# Side-chain swaps in a minibinder against a DUF2188 protein

The target was a DUF2188 domain-containing protein from Methylobacteriaceae: MRYTVHWTSPSGPSKEPHDLGARAAERAMTFASMGASEVYVETSDGRVFRAPAQMAALVQYAQTADAE

The starting design was an 80-residue minibinder: SLSAAEYERLADEAIAAGDDERQDRLLDGAERVSRKYFLRVLAQPVNGEPPDPEDKRLMIEYSLMLDRIYKKAKEARANA

This is the structural model for those sequences.
Amino acid sequence: MRYTVHWTSPSGPSKEPHDLGARAAERAMTFASMGASEVYVETSDGRVFRAPAQMAALVQYAQTADAE
Amino acid sequence: SLSAAEYERLADEAIAAGDDERQDRLLDGAERVSRKYFLRVLAQPVNGEPPDPEDKRLMIEYSLMLDRIYKKAKEARANA
Repeated sequence: MRYTVHWTSPSGPSKEPHDLGARAAERAMTFASMGASEVYVETSDGRVFRAPAQMAALVQYAQTADAE
Repeated sequence: SLSAAEYERLADEAIAAGDDERQDRLLDGAERVSRKYFLRVLAQPVNGEPPDPEDKRLMIEYSLMLDRIYKKAKEARANA
């Protein structure tokens, strides 16, 4: 499973790939906590998890998805 | 447990020495501490209350430290 963290800062939109959903969730929460806007994680199977509200759901999803 | 500054100092030493096993152990330890603070922040808004500012600060501090270490290790390999 591949995860892409997306965020928007004053310098514009950015993205960052990760292989582990827990890592992607940590990064997304960090960007949101630092004041970035439009922070979300996109999965290679087409799911979207928005930070901060859906990061708990992403962590739970990744526990199953990454264990395989 | 080590602070983020202590992890980074030790990782800088391991990178300078080319000690890949020590780098891996330090990164594993730092990731466990980073995960601890992330999970605390994640659990806190049960009643819509904001996360504890100290847990939020530590989550950010460790996440940024890990990113710096990864970049330094990449740079060291590029210069080797």

The site centered on a target helix bearing charged R23, E26 and R27, followed by M29, T30, S33 and M34. Beside it, target M55, A56 and V59 formed a hydrophobic patch with M29. Binder helix 2 ran past target E26 to this patch, while binder helix 3 lay along target R27 to M34.

All structures and rankings here reflect a computational prediction of the interface, and none was measured in a laboratory. Each variant was made from the running best and compared with it, and its swaps were carried forward only if it ranked higher.

## The serines facing target E26 and R27

The swap S34R replaced a helix 2 serine that hydrogen-bonded to target E26. The variant ranked lower than the start. It could not be placed reliably on the target, so its contacts were unknown. Although arginine complements glutamate in charge, it may have been too long for a gap that serine spanned.

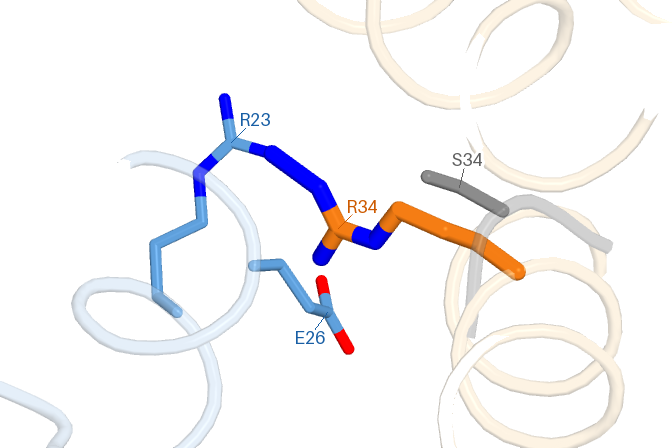
S34R near target R23 and E26, with the old side chain in gray, the new one in orange and target residues in blue. The close-ups each come from a single predicted structure, whose polar contacts are dashed; the text follows the consensus of the predictions, so the two can differ.

S34V exchanged the same partner of target E26 for a small hydrophobic residue. This variant ranked far lower, again without a dependable binding geometry. Both swaps removed the hydroxyl, suggesting that its hydrogen bond mattered and that small size alone was insufficient.

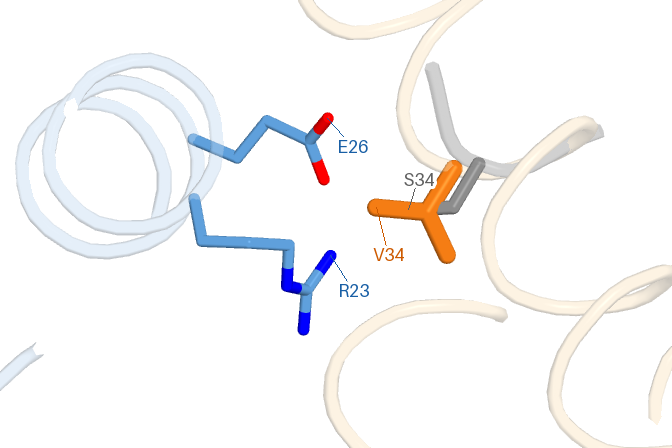
S34V laid onto the earlier design's pose, beside target R23 and E26.

On helix 3, S63W replaced a serine that hydrogen-bonded to target R27 and T30 and rested against the latter. The ranking fell sharply, and the binder's position became uncertain. A bulky indole probably could neither fit so close to the target helix nor reproduce those bonds.

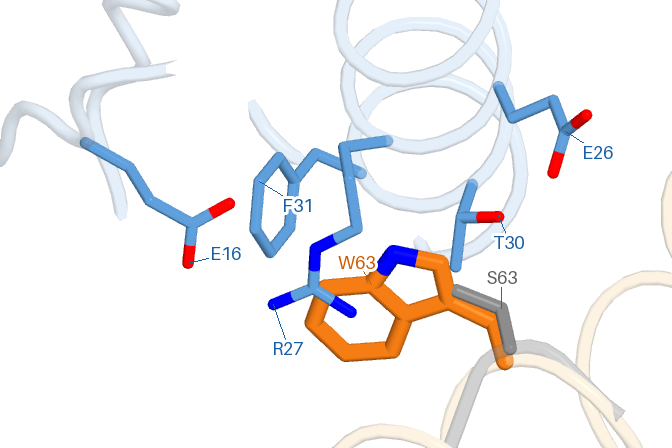
S63W overlaid on the earlier design's pose, with target E26, R27 and T30 among its neighbors.

## The hydrophobic patch and the central contacts

L42I altered a helix 2 leucine that lay against target M55 and A56. The rank was essentially unchanged, and the swap was not kept. Isoleucine retained those contacts and also reached target M29 and V59, so touching more of the patch brought no evident benefit.

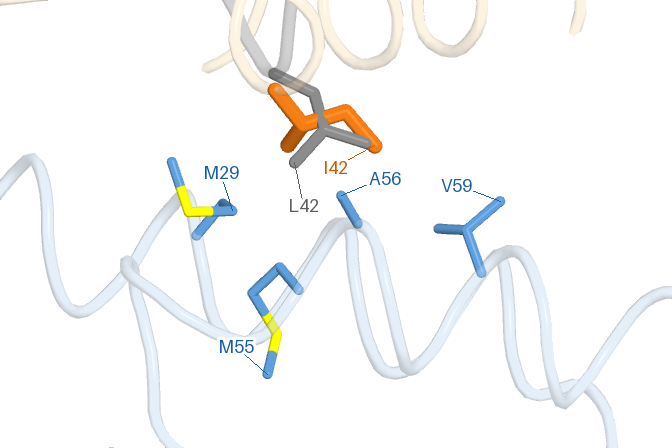
L42I among target M29, M55, A56 and V59.

R35P and I60V were made together. Binder R35 had formed a salt bridge with target E26, and binder I60 had nestled against target T30, S33 and M34. The pair ranked far lower and gave no credible complex. Proline may have disrupted helix 2, and the shorter valine may have loosened the packing, but their effects could not be separated.

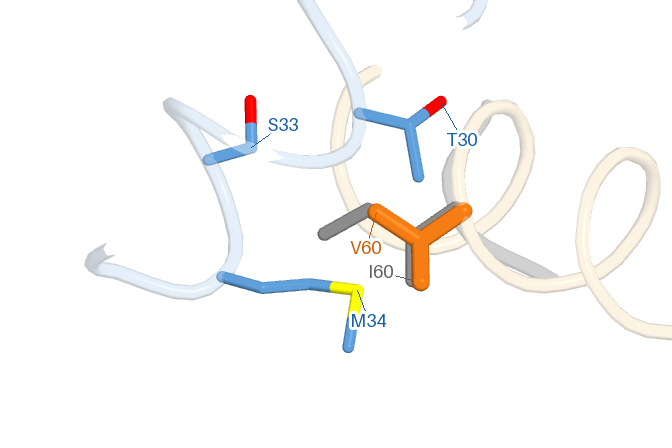
I60V facing target T30, S33 and M34.

Another variant combined R35M, S63W and L66E, replacing the arginine paired with target E26, the serine bonded to target R27 and T30, and a helix 3 leucine that grazed target R23. It too ranked far lower, with no trustworthy placement. S63W had caused a large drop alone and could account for this one, leaving the other swaps unjudged.

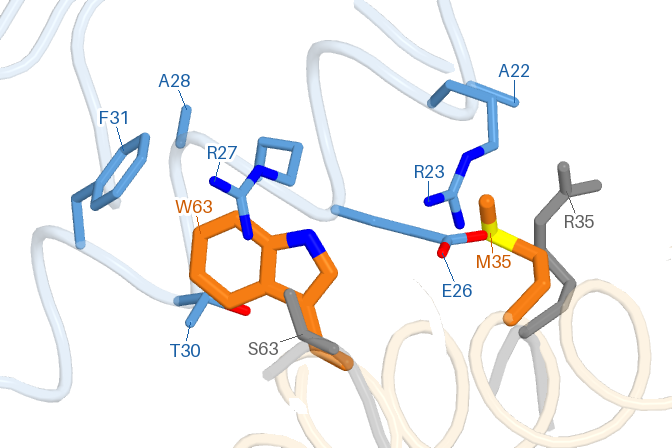
S63W and R35M laid onto the earlier design's pose, near target residues including R23, E26, R27 and T30.

R35G removed the salt bridge to target E26, while F38Y added a hydroxyl to a helix 2 ring seated against target A25, E26, M29 and V59. Together they ranked far below the start, and the interface was left undefined. Glycine tends to destabilize helices, and burying a hydroxyl in nonpolar surroundings is costly, so either could have contributed.

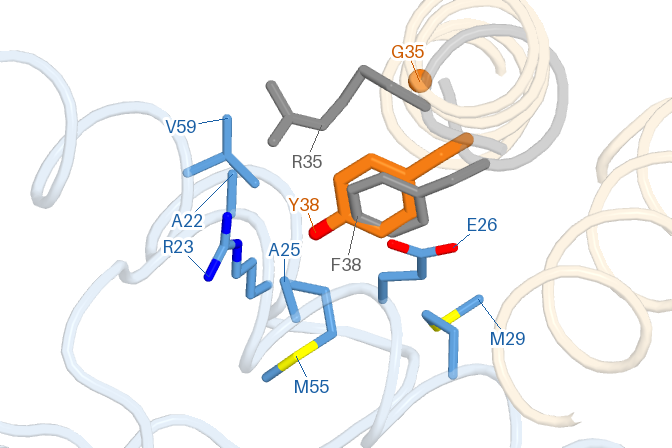
F38Y and R35G with target residues including A25, E26, M29 and V59.

P45V replaced a helix 2 proline that had no consistent contact with the target. The variant ranked far higher and became the running best. Valine only brushed target M29 and P52, while binder S63 gained a backbone hydrogen bond with target R27. Such light contact hardly explained the gain, and removing proline may instead have let the binder's helices seat better.

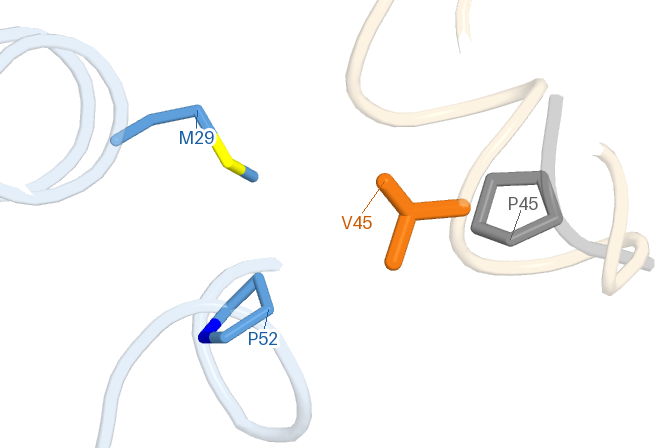
P45V beside target M29 and P52.

## The helix 3 face

With V45 in place, M59H and Y70R changed a methionine that leaned on target M29 and a tyrine-ring contact at the edge of target R23. A steep fall in rank followed, and no reliable arrangement emerged. Histidine may have matched the target methionine poorly, or the new arginine may have been repelled by target R23.

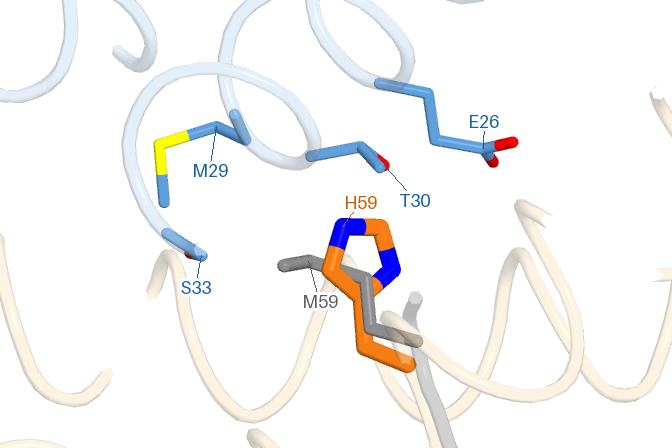
M59H near target E26, M29, T30 and S33.

S34V was next paired with I60P, altering the serine bonded to target E26 and the isoleucine covering target T30, S33 and M34. This variant ranked far lower. Valine touched target E26 without a hydrogen bond, and proline reached only target M34. Binder K56 lost target S33, and binder S63 gained a bond to target E26 but lost those to R27. These shifts suggested a distorted helix 3, although S34V had also been damaging alone.

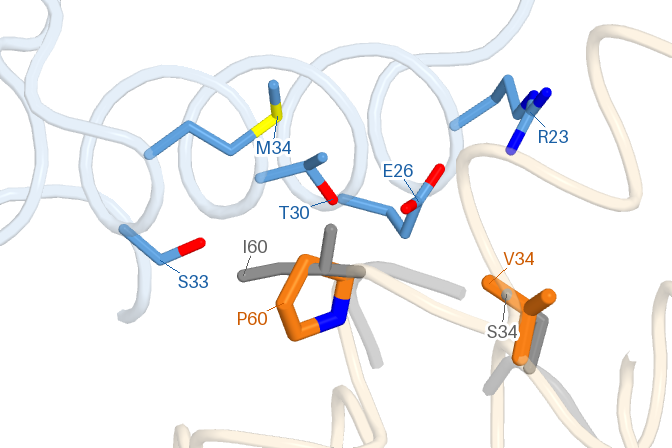
I60P and S34V with target R23, E26, T30, S33 and M34.

S63P, L64F and D67L came as a set. Binder S63 had bonded to target R27 and T30, and binder L64 had contacted target M34. Binder D67 had formed a salt bridge with target R27, despite lying near the like-charged target E16. The set ranked far lower and could not be positioned with confidence. Lost polar bonds, a proline within the helix and crowding by phenylalanine were all plausible causes.

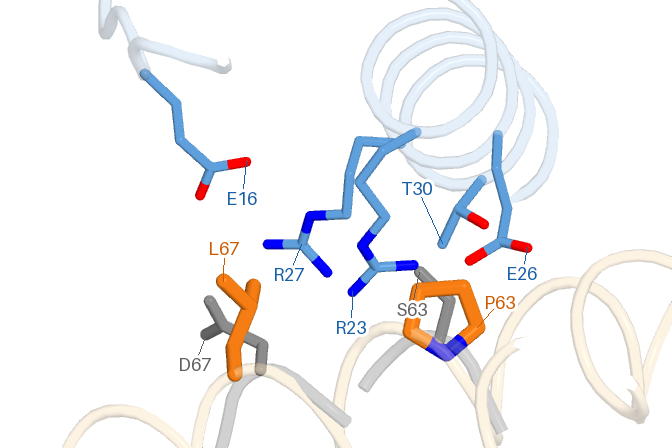
S63P and D67L overlaid on the earlier design's pose, near target residues including E16, R27 and T30.

## The binder surface near target A56 and M34

L42A shortened the leucine on target M55 and A56, and L66I reshaped one that now rested on target R23. The pair ranked higher and joined V45 in the running best. Both new residues made only faint contact, A42 with target M29 and A56, and I66 with target R23. However, binder F38 now reached target M55, and binder V41 met target M29. The smaller alanine may have let helix 2 settle closer, though neither swap was tested alone.

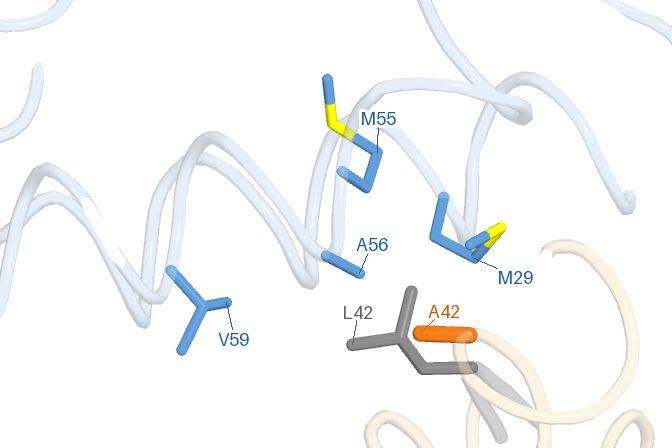
L42A opposite target M29, M55, A56 and V59.

Q44A trimmed a helix 2 glutamine that made no lasting contact with the target. The rank held about level, so glutamine stayed. Alanine did not engage the target either, consistent with a position outside the interface.

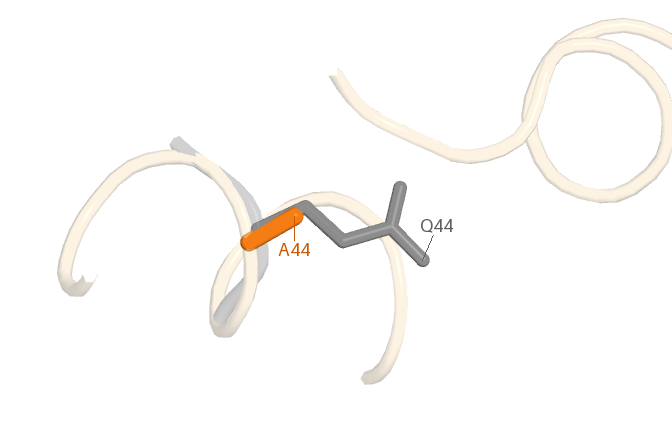
Q44A, with no target residue close enough to be drawn.

I60M changed the isoleucine against target T30, S33 and M34, and E61Q neutralized its neighbor, which had no regular target partner. The variant ranked far lower, and its contacts could not be assigned. Position 60 was the likelier cause, since flexible methionine might fit poorly where branched isoleucine had sat, but a role for E61Q was not excluded.

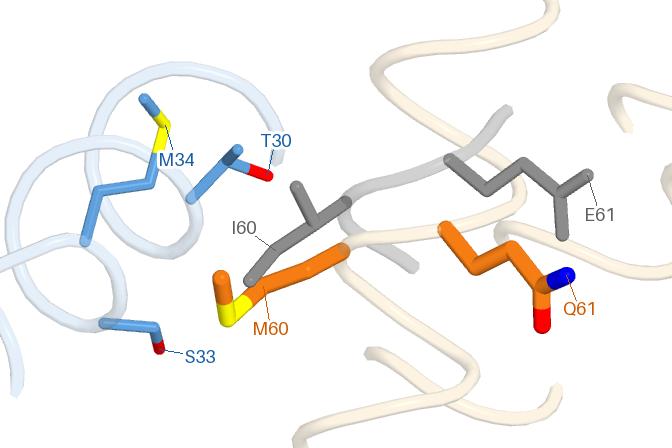
I60M and E61Q near target T30, S33 and M34.

## The edge at target R23 and the nonpolar contacts

Q23I, R35I and I66A were introduced together. Binder Q23 had no persistent target contact, binder R35 by now only skimmed target A22, and binder I66 grazed target R23. The variant ranked higher, and all three swaps were carried forward. Binder I35 packed against target A22, R23 and E26, while binder I23 stayed off the target and A66 remained marginal. Binder E31 gained a salt bridge to target R23, and binder S34 added packing against target E26. The contacts pointed to R35I, which may have covered nonpolar atoms and removed a positive charge near target R23, but its effect was not isolated.

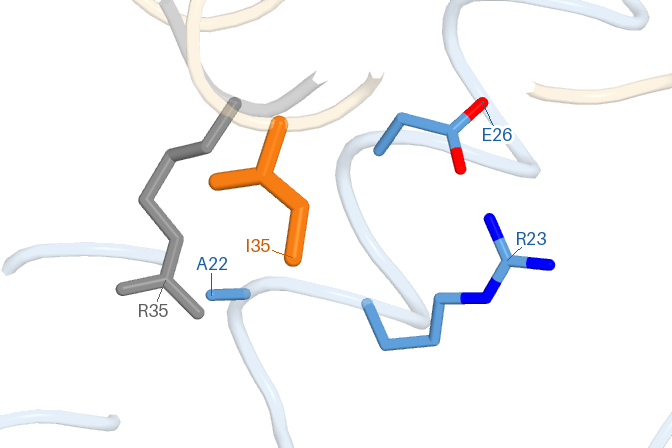
R35I beside target A22, R23 and E26.

A42L restored leucine where alanine sat on target A56, I60A cut back the side chain on target T30, S33 and M34, and A73V changed a helix 3 residue with no stable target contact. This combination ranked lower. Leucine reached target M55, A56 and V59, but binder F38, L39 and V41 lost their respective contacts with target M55, V59 and M29. Binder A60 scarcely met target T30 and S33. Leucine may have propped helix 2 away while alanine left a gap under helix 3.

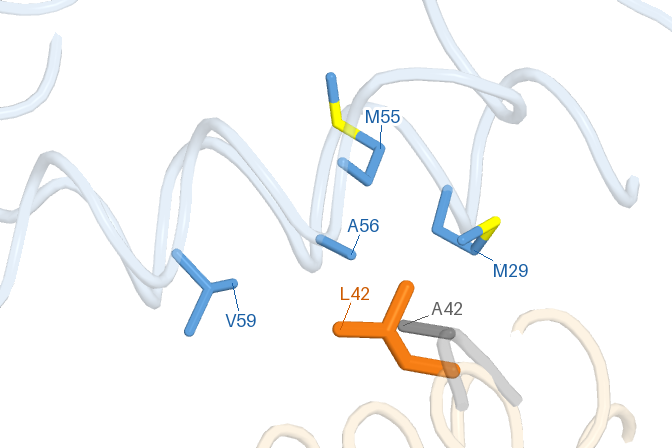
A42L against target M29, M55, A56 and V59.

## The whole interface

The best design overall carried Q23I, R35I, L42A, P45V and L66A relative to the start. It ranked far higher than the start, and its interface was predicted with confidence.

Its sequence was: SLSAAEYERLADEAIAAGDDERIDRLLDGAERVSIKYFLRVAAQVVNGEPPDPEDKRLMIEYSLMADRIYKKAKEARANA

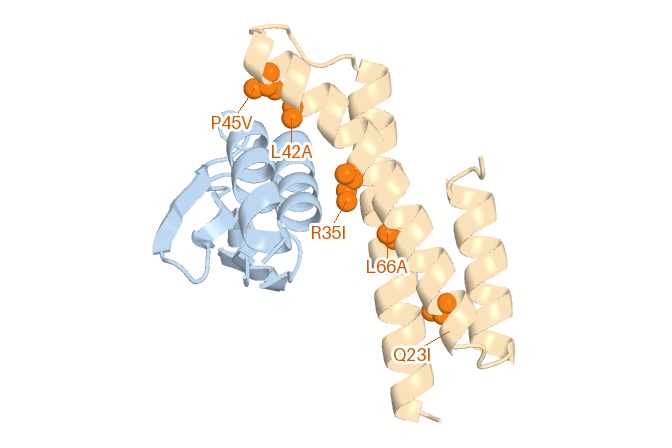
The final complex, with the target in pale blue, the binder in pale orange and side chains that differ from the start as orange spheres.

On binder helix 2, the predictions favored a hydrophobic face: I35 against target A22, R23 and E26, and F38 reaching target M29, M55 and V59, supported by binder L39 and V41. They preferred valine to proline at 45, and the higher-ranked designs had a small alanine at 42, although A42 and I35 were only tested alongside other swaps. On helix 3, they favored keeping isoleucine at 60 against target T30, S33 and M34, flanked by nonpolar binder M59 and L64.

The favored polar contacts came from small serines at binder positions 34 and 63, bonding to target E26 and R27, and from acidic binder E31 and D67, paired with target R23 and R27. The predictions argued against bulky or nonpolar replacements for those serines. Less directly, through combined swaps, they also argued against proline or glycine within the contacting helices and against reshaping position 60.